Biochemist: The target is an alpha amylase inhibitor from Amycolatopsis: MTTIWRWTAALAATLGAISLTTAAPAFAAETAKVAPAEAAPSCFSVRQWEDLKITGFRSYAEVKNNCSRAYRVRVIWKLDFDGSCKSVLPGTGFTEWRQGKMPSVDEIRLC

The starting antibody Fv, with heavy chain (HC) and light chain (LC) each numbered sequentially, is: VH: EVQLLESGPGLVKPSQTLSLTCTVSGGSIGSERRTWSWIRQHPGKGLEWIGYIYSLGSALYNPSLKSRVAMSVDTSKNQFSLTLSSVTAADTAVYYCARLGTINLNLDIWGQGTLVTVSS VL: DIQMTQSPSSLSASVGDRVTIACRASQSIDHYLNWYQQKPGKAPKLLIYAADNLESGVPSRFSGSGSGTDFTLTISSVRPEDFATYFCQQGDTTLLTFGQGTKVDIK

Predicted complex (target, then binder):
């Protein structure tokens, strides 16, 4: 059986409250107060693989906290429901999976 | 290959403080940057988690023991330690040190265990 | 705290028998369950992680199943070296809790 191993670095998301007022002849001024969900620090890492089970393929994600403190994070999945919010101790991690080969990790997000 | 070994007195009198040390060999606590744990097993019974300690010293304890437990790391000696104060006969157990794995809070490396008996 | 309850507390089996051990969590732990084998006088050894994934080097006669609150460890054909106590352990929360254990004796 073939297990495919992938390493995915956590992506940092840009944060900030942005207030921008712009007047233009063709466009209305745009002001937005954005509080996007924050990505986990870059010291988080993700390993992904697929495995064939009796019930079909599963897509696995192993999330590791290589930081020096605990964080609460969730896995954001493409093509499936996102993970629950988990507390992850430094130097530890967790593994979760989704049914099928199509799901993959989009990012690890603070919660 | 990382290995763990518990050391400390096998007999402790009631009301005293139990002190145990886990020596890490085949690896470095400082460079491993892992979370380490103490687990105990009462005679003929199951396993009880005592606490975690990160290689850099922050710790988290089982709430049932928190008032009596302290853990520390000594990276220069490559050791981490447990103290449990005000012991009673109920604290008689085999004490294991262990390393938390990176998969579902598994305990991937265990010491051999050391029996601590609390008796007058 | 998440309480883990195993059943049975002990069982006897002949070599070649199928052995099934149940573990129940007091609340859903999704698939965050580990199984350990402990032989007399030894520390526990990880067998299965994430409910149904065999740890490297574990014989294929061991398997796990379940999710949510109900989990099962199965030994498809018991061998003499499988004589041990088996523990489940939830890995959903940082407050680790273990089942009370199931002792498997050969008959």
């Amino acid at each position: 059986m073939t297990t495919i191993w992938r390493w995915t670095a956590a992506l940092a998301a840009t944060l900030g409250a942005i207030s921008l007022t712009t007047a233009a002849p063709a466009f209305a001024a745009e002001t937005a107060k954005v509080a996007p969900a924050e990505a986990a620090p870059s010291c988080f890492s993700v390993r992904q693989w697929e495995d064939l089970k009796i019930t079909g393929f599963r897509s696995y994600a192993e999330v590791k906290n290589n930081c020096s403190r605990a964080y609460r994070v969730r896995v954001i999945w493409k093509l499936d429901f996102d993970g629950s919010c988990k507390s992850v101790l430094p130097g530890t991690g967790f593994t979760e999976w989704r049914q099928g080969k199509m799901p993959s990790v989009d990012e690890i997000r603070l919660c | 290959e990382v290995q763990l070994l518990e050391s400390g007195p096998g007999l402790v009198k009631p009301s005293q403080t139990l002190s145990l040390t886990c020596t890490v060999s085949g690896g470095s606590i400082g460079s491993e940057r892992r979370t380490w744990s103490w687990i105990r097993q009462h005679p003929g019974k199951g396993l009880e988690w005592i606490g975690y300690i990160y290689s850099l010293g922050s710790a988290l304890y089982n709430p049932s023991l928190k008032s009596r437990v302290a853990m520390s790391v000594d990276t220069s000696k490559n050791q981490f330690s447990l103290t449990l104060s005000s012991v009673t006969a109920a604290d008689t157990a085999v004490y294991y040190c262990a390393r938390l794995g990176t998969i579902n809070l598994n305990l991937d490396i265990w010491g051999q265990g050391t029996l601590v008996t609390v008796s007058s | 705290d998440i309480q883990m309850t195993q059943s049975p507390s002990s069982l006897s089996a002949s070599v070649g028998d199928r052995v099934t051990i149940a573990c129940r969590a007091s609340q859903s732990i999704d698939h965050y369950l580990n199984w350990y084998q402990q032989k007399p006088g030894k520390a526990p050894k990880l067998l299965i992680y994430a409910a149904d994934n065999l740890e490297s080097g574990v014989p294929s006669r061991f398997s796990g199943s379940g999710s949510g609150t109900d989990f099962t460890l199965t030994i498809s054909s018991v061998r003499p070296e499988d004589f041990a106590t088996y523990f489940c352990q939830q890995g959903d929360t940082t407050l680790l809790t273990f089942g009370q254990g199931t002792k498997v004796d050969i008959k």

Structural biologist: All structures and binding effects here are computed rather than measured.

Biochemist: What does T to Y at HC position 35 do?

Structural biologist: This CDR-H1 threonine hydrogen-bonds to the backbone of target P90. Predicted affinity decreases. Tyrosine lies against target L89, P90 and T92 but loses that bond, and HC R34 loses its bond to target G91. The added surface apparently cannot compensate.

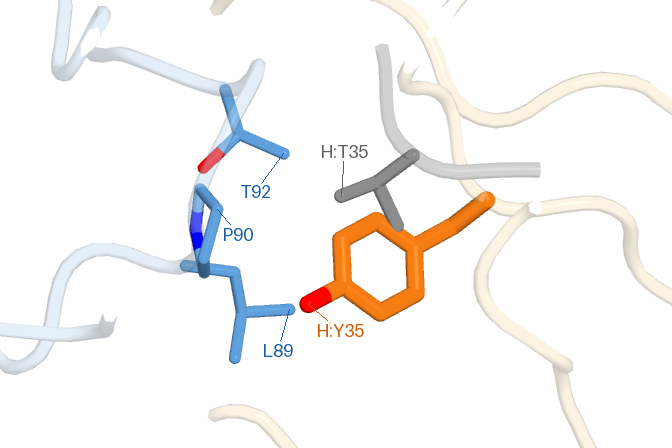
HC T to Y at position 35 near target L89, P90 and T92, with the old side chain gray, the new one orange and target residues blue. These views use one predicted model apiece and draw its polar contacts as dashes; the text goes by what most predictions agree on, which may be fewer bonds.

Biochemist: And HC Y to D at position 54, L to Y at 56 and L to F at 60 together?

Structural biologist: In CDR-H2, Y54 contacts target S68 and P90 and bonds to the C67 backbone, while the leucines graze target S68 and L89. Computed binding goes down sharply. No reliable pose emerges, and no single edit can be blamed.

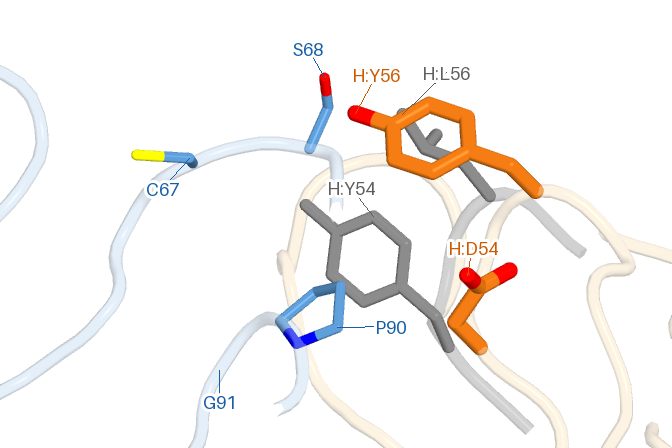
HC Y to D at 54 and L to Y at 56, with target C67, S68 and P90.

Biochemist: How about L to P at HC position 105, with LC H to I at 31 and G to D at 91?

Structural biologist: HC L105 brushes target T92 and G93, LC H31 rests on target E96 and W97, and LC G91 just reaches target K86. Predicted affinity decreases. The mutant's placement is too uncertain to say why.

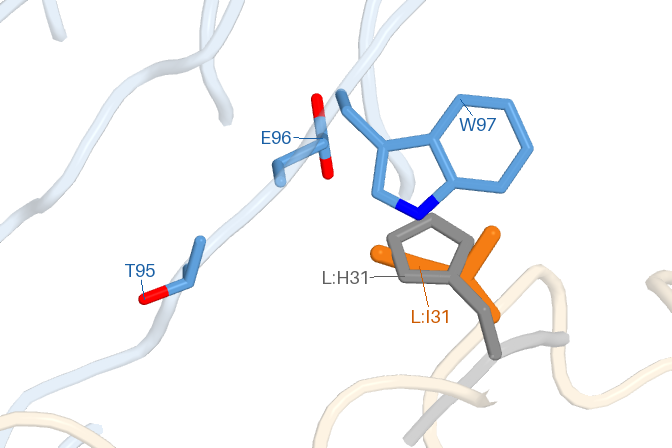
LC H to I at 31, with target T95, E96 and W97.

Biochemist: What about G to S at LC position 91?

Structural biologist: That CDR-L3 glycine only skims target K86. Computed binding goes up, making this the running best. The serine's backbone bonds to K86, and HC I103 gains hydrogen bonds to target T95. Serine is less flexible than glycine, so it may steady the loops.

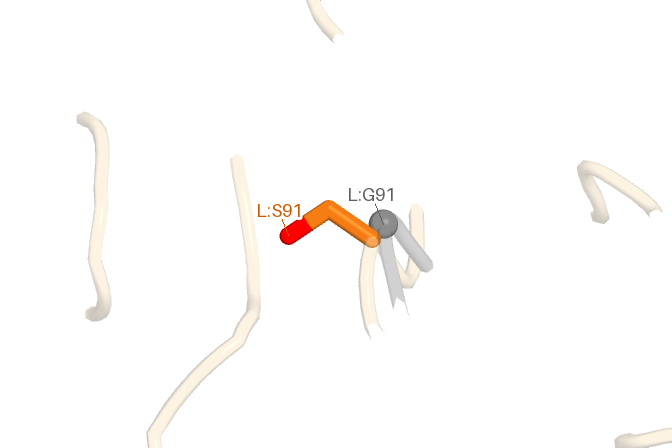
LC G to S at 91, with no target residue close enough to draw.

Biochemist: Keeping that serine, what does H to I at LC position 31 do alone?

Structural biologist: This CDR-L1 histidine lies against target E96 and W97 and bonds to the W97 backbone. The edit decreases predicted affinity. Isoleucine scarcely reaches target T95 and W97, and its side chain cannot hydrogen-bond, which probably explains the loss.

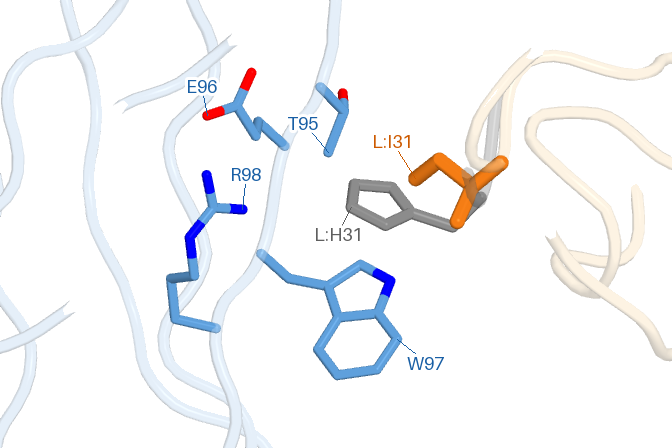
LC H to I at 31, with target T95, E96 and W97.

Biochemist: And Y to K at LC position 32?

Structural biologist: Y32 sits against target K86 and E96, hydrogen-bonding to E96. Computed binding goes down steeply, and no dependable pose remains. Lysine lacks the flat ring, and K86 may repel its positive charge.

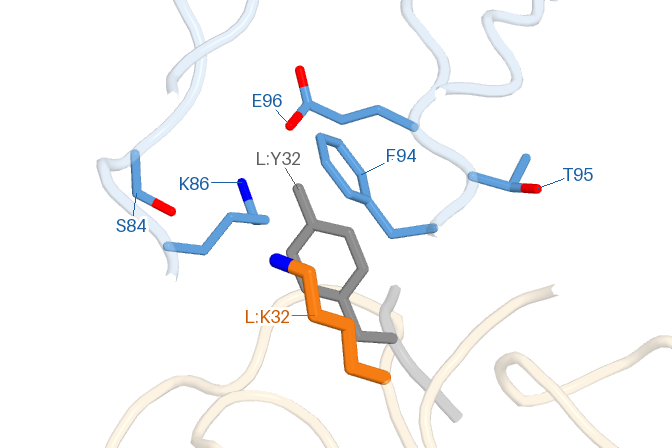
LC Y to K at 32, with target K86, F94 and E96.

Biochemist: What happens with R to K at HC position 34?

Structural biologist: The arginine bonds to the backbone of target G91. Predicted affinity decreases. Lysine keeps the charge but hardly touches target P90 and G91, suggesting that arginine's reach and hydrogen-bonding geometry matter here.

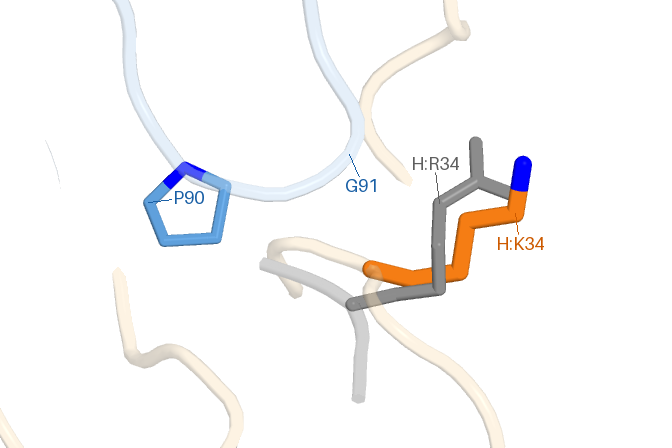
HC R to K at 34, with target P90 and G91.

Biochemist: And L to F at HC position 100?

Structural biologist: This CDR-H3 leucine leans on target T92. With phenylalanine, computed binding goes down. The ring still meets T92, but HC T102 loses that contact and HC I103 loses a bond to target T95. Extra bulk may nudge the loop aside.

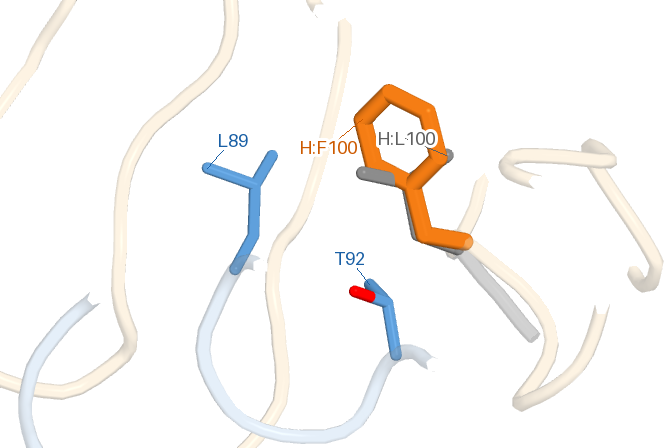
HC L to F at 100, with target L89 and T92.

Biochemist: What does Y to N at HC position 54 do?

Structural biologist: In the running best, Y54 covers target S68 and P90. There is a large decrease in predicted affinity. The pose shifts, and asparagine merely grazes target W7 and P90. A small amide probably cannot replace an aromatic face against proline.

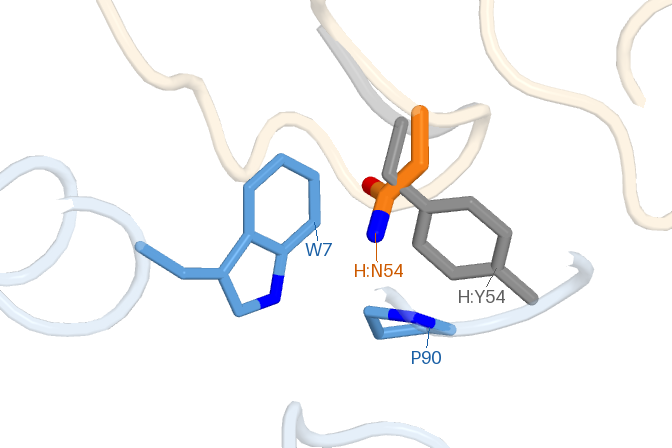
HC Y to N at 54, with target W7 and P90 and the old binder laid onto the new pose.

Biochemist: How about LC H to L at position 31, Y to Q at 32 and S to W at 91?

Structural biologist: H31 and Y32 engage target K86, E96 and W97, and the S91 backbone bonds to K86. Computed binding goes down a long way, with no trustworthy pose. Losing polar rings or adding bulk could each contribute.

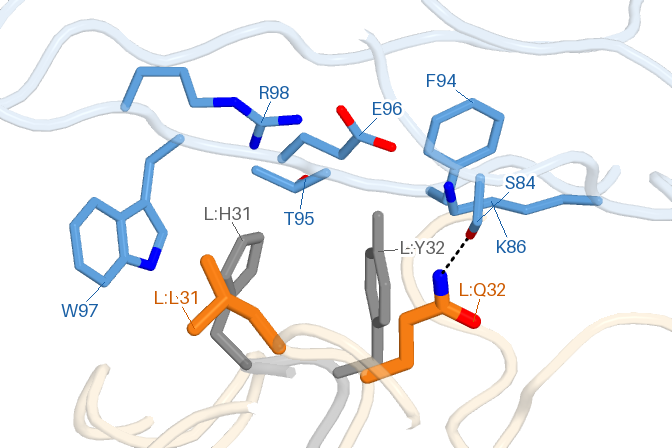
LC H to L at 31 and Y to Q at 32, with target K86, E96 and W97.

Biochemist: And L to Q at HC position 105, with LC D to E at 52 and S to R at 91?

Structural biologist: HC L105 contacts target T92 and G93. LC D52 forms a salt bridge with target R58 and bonds to K53 and Y60, while LC S91 bonds to target K86. Predicted affinity decreases greatly. Glutamine adds a bond to T92, glutamate keeps the bridge, and arginine reaches target S87 and F94. However, LC D92 loses its salt bridge and hydrogen bond to K86. The nearby arginine may be responsible, though this mutant cannot isolate it.

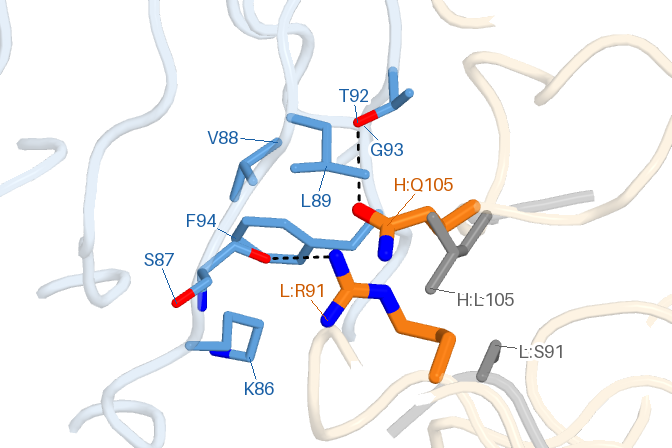
HC L to Q at 105 and LC S to R at 91, with target K86, S87, T92 and F94.

Biochemist: What does T to Y at HC position 35 do with LC S91 present?

Structural biologist: The threonine still bonds to the backbone of target P90. Computed binding goes down. Tyrosine again exchanges that bond for packing against target L89, P90 and T92, apparently a poor trade.

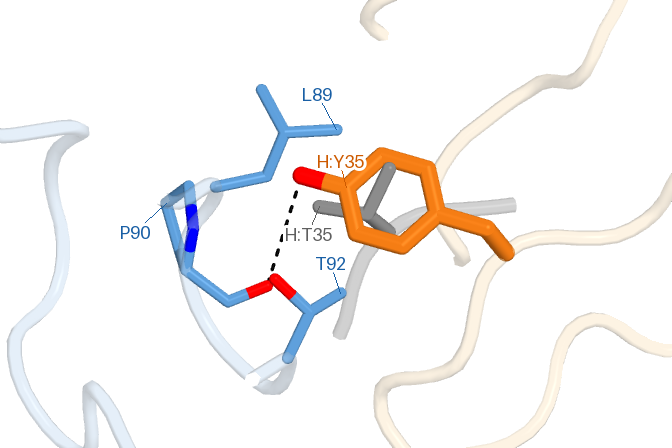
HC T to Y at 35, with target L89, P90 and T92.

Biochemist: And Y to F at HC position 54?

Structural biologist: Y54 lies against target S68 and P90. Predicted affinity decreases, though less than with asparagine. Phenylalanine keeps P90 but meets target L89 instead of S68. The ring seems to do much of the work, with the hydroxyl perhaps positioning it.

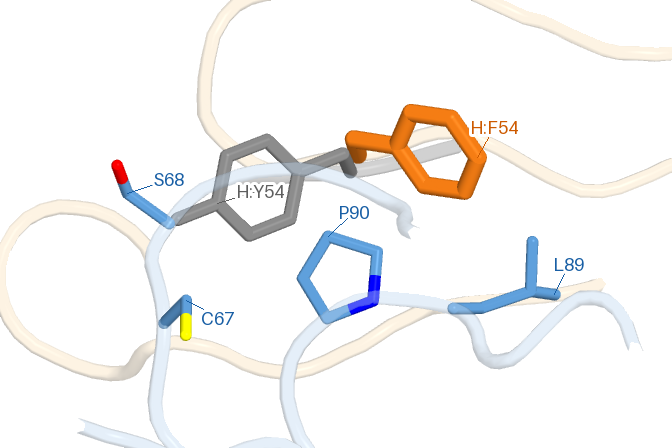
HC Y to F at 54, with target S68, L89 and P90.

Biochemist: What about T to V at LC position 94?

Structural biologist: This CDR-L3 threonine touches target S87 and L89. Valine makes computed binding go down. It retains only L89, so keeping contact with S87 may matter.

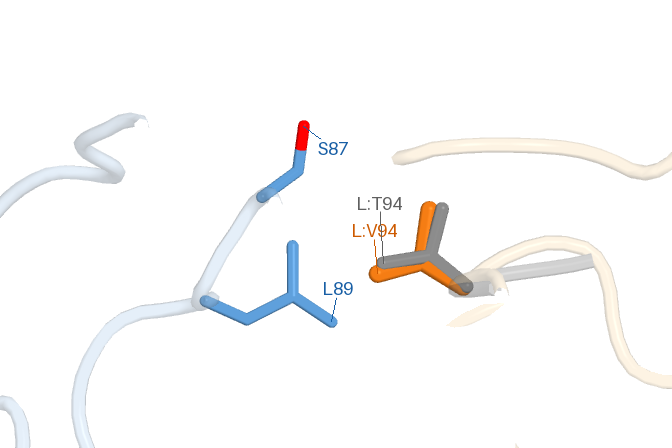
LC T to V at 94, with target S87 and L89.

Biochemist: And Y to N at LC position 49?

Structural biologist: This framework tyrosine rests on target T95. Predicted affinity increases, and the mutant becomes the running best. Asparagine makes no lasting target contact, while HC T102 bonds to target G93 and HC I103 settles against target E62 and G93. CDR-H3 may have gained room, but similar shifts appear in losing mutants, so the contacts do not fully explain this.

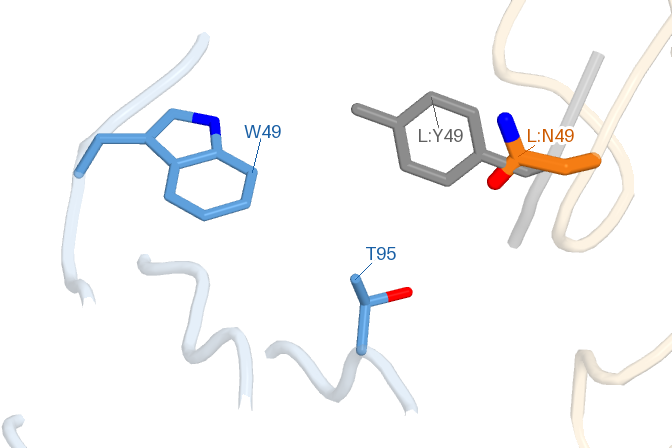
LC Y to N at 49, with target W49 and T95.

Biochemist: With LC N49 and S91 both kept, how does T to Y at HC position 35 fare?

Structural biologist: The threonine's partner remains the backbone of target P90. Computed binding goes down. Tyrosine touches target L89 and P90 without the hydrogen bond, and HC L100 leaves target T92. Both losses probably contribute.

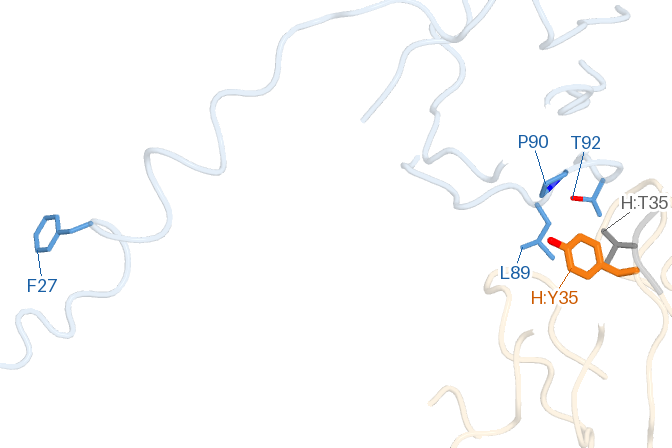
HC T to Y at 35, with target L89, P90 and T92.

Biochemist: What about HC T to Y at position 35 and N to P at 106, with T to I at LC position 94?

Structural biologist: HC T35 bonds to target P90, HC N106 has no steady target partner, and LC T94 now touches just target L89. Predicted affinity increases, giving a new running best. The pose shifts, and tyrosine both packs against target L89 and T92 and bonds to the P90 backbone. Isoleucine spans target S87 and L89. Proline makes no stable target contact but may stiffen CDR-H3. The edits possibly cooperate, and none can be credited alone.

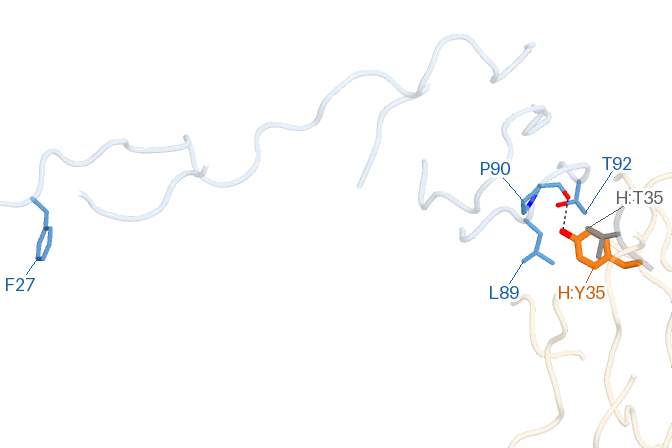
HC T to Y at 35, with target L89, P90 and T92.

Biochemist: From there, what does T to N at HC position 102 do?

Structural biologist: T102 makes a backbone-to-backbone hydrogen bond with target G93. Computed binding is essentially unchanged, so the running best keeps threonine. Asparagine preserves the bond, presumably because it involves no side chain.

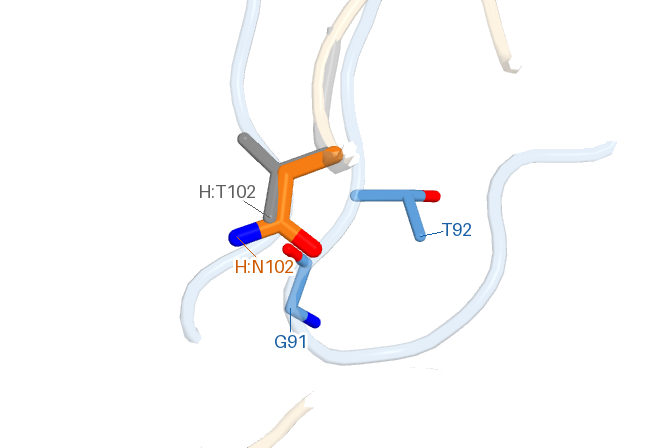
HC T to N at 102, with target G91 and T92.

Biochemist: Which design is best overall?

Structural biologist: The one with HC Y35 and P106 and LC N49, S91 and I94. Its modelled interface is confident, and its predicted affinity is far above the start's: VH: EVQLLESGPGLVKPSQTLSLTCTVSGGSIGSERRYWSWIRQHPGKGLEWIGYIYSLGSALYNPSLKSRVAMSVDTSKNQFSLTLSSVTAADTAVYYCARLGTINLPLDIWGQGTLVTVSS VL: DIQMTQSPSSLSASVGDRVTIACRASQSIDHYLNWYQQKPGKAPKLLINAADNLESGVPSRFSGSGSGTDFTLTISSVRPEDFATYFCQQSDTILLTFGQGTKVDIK

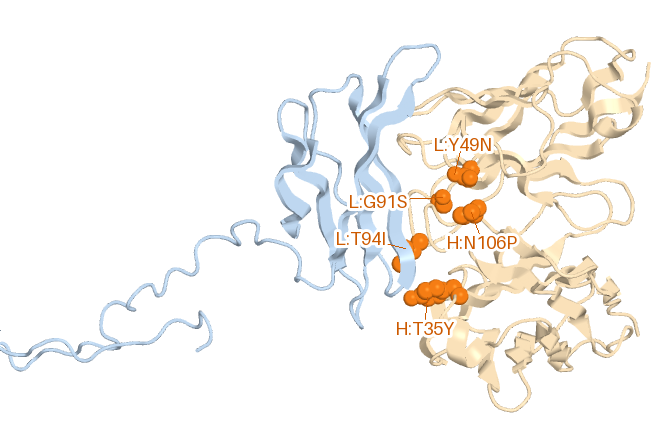
The final complex, with the target pale blue, the binder pale orange and side chains that differ from the start as orange spheres.

Biochemist: So what does this target want from a binder?

Structural biologist: The predictions favor CDR-H3 backbone bonds to target G93 and T95, with HC I103 and L105 supplying hydrophobic packing and N104 adding hydrogen bonds. Target L89 is covered by HC Y35, HC Y52 and LC I94, although tyrosine at 35 is favored only in the combination that preserves the P90 bond. Acidic LC D52 and D92 pair with target R58 and K86. Polar rings at LC 31 and 32 suit the target's F94 to E96 stretch, and LC 49 and 91 favor asparagine and serine.

The predictions argue against lysine at LC 32, isoleucine at LC 31, valine at LC 94 and extra bulk at HC 100. Replacing HC Y54 or R34 also lowers computed binding where tried, though neither is among the final design's main contacts.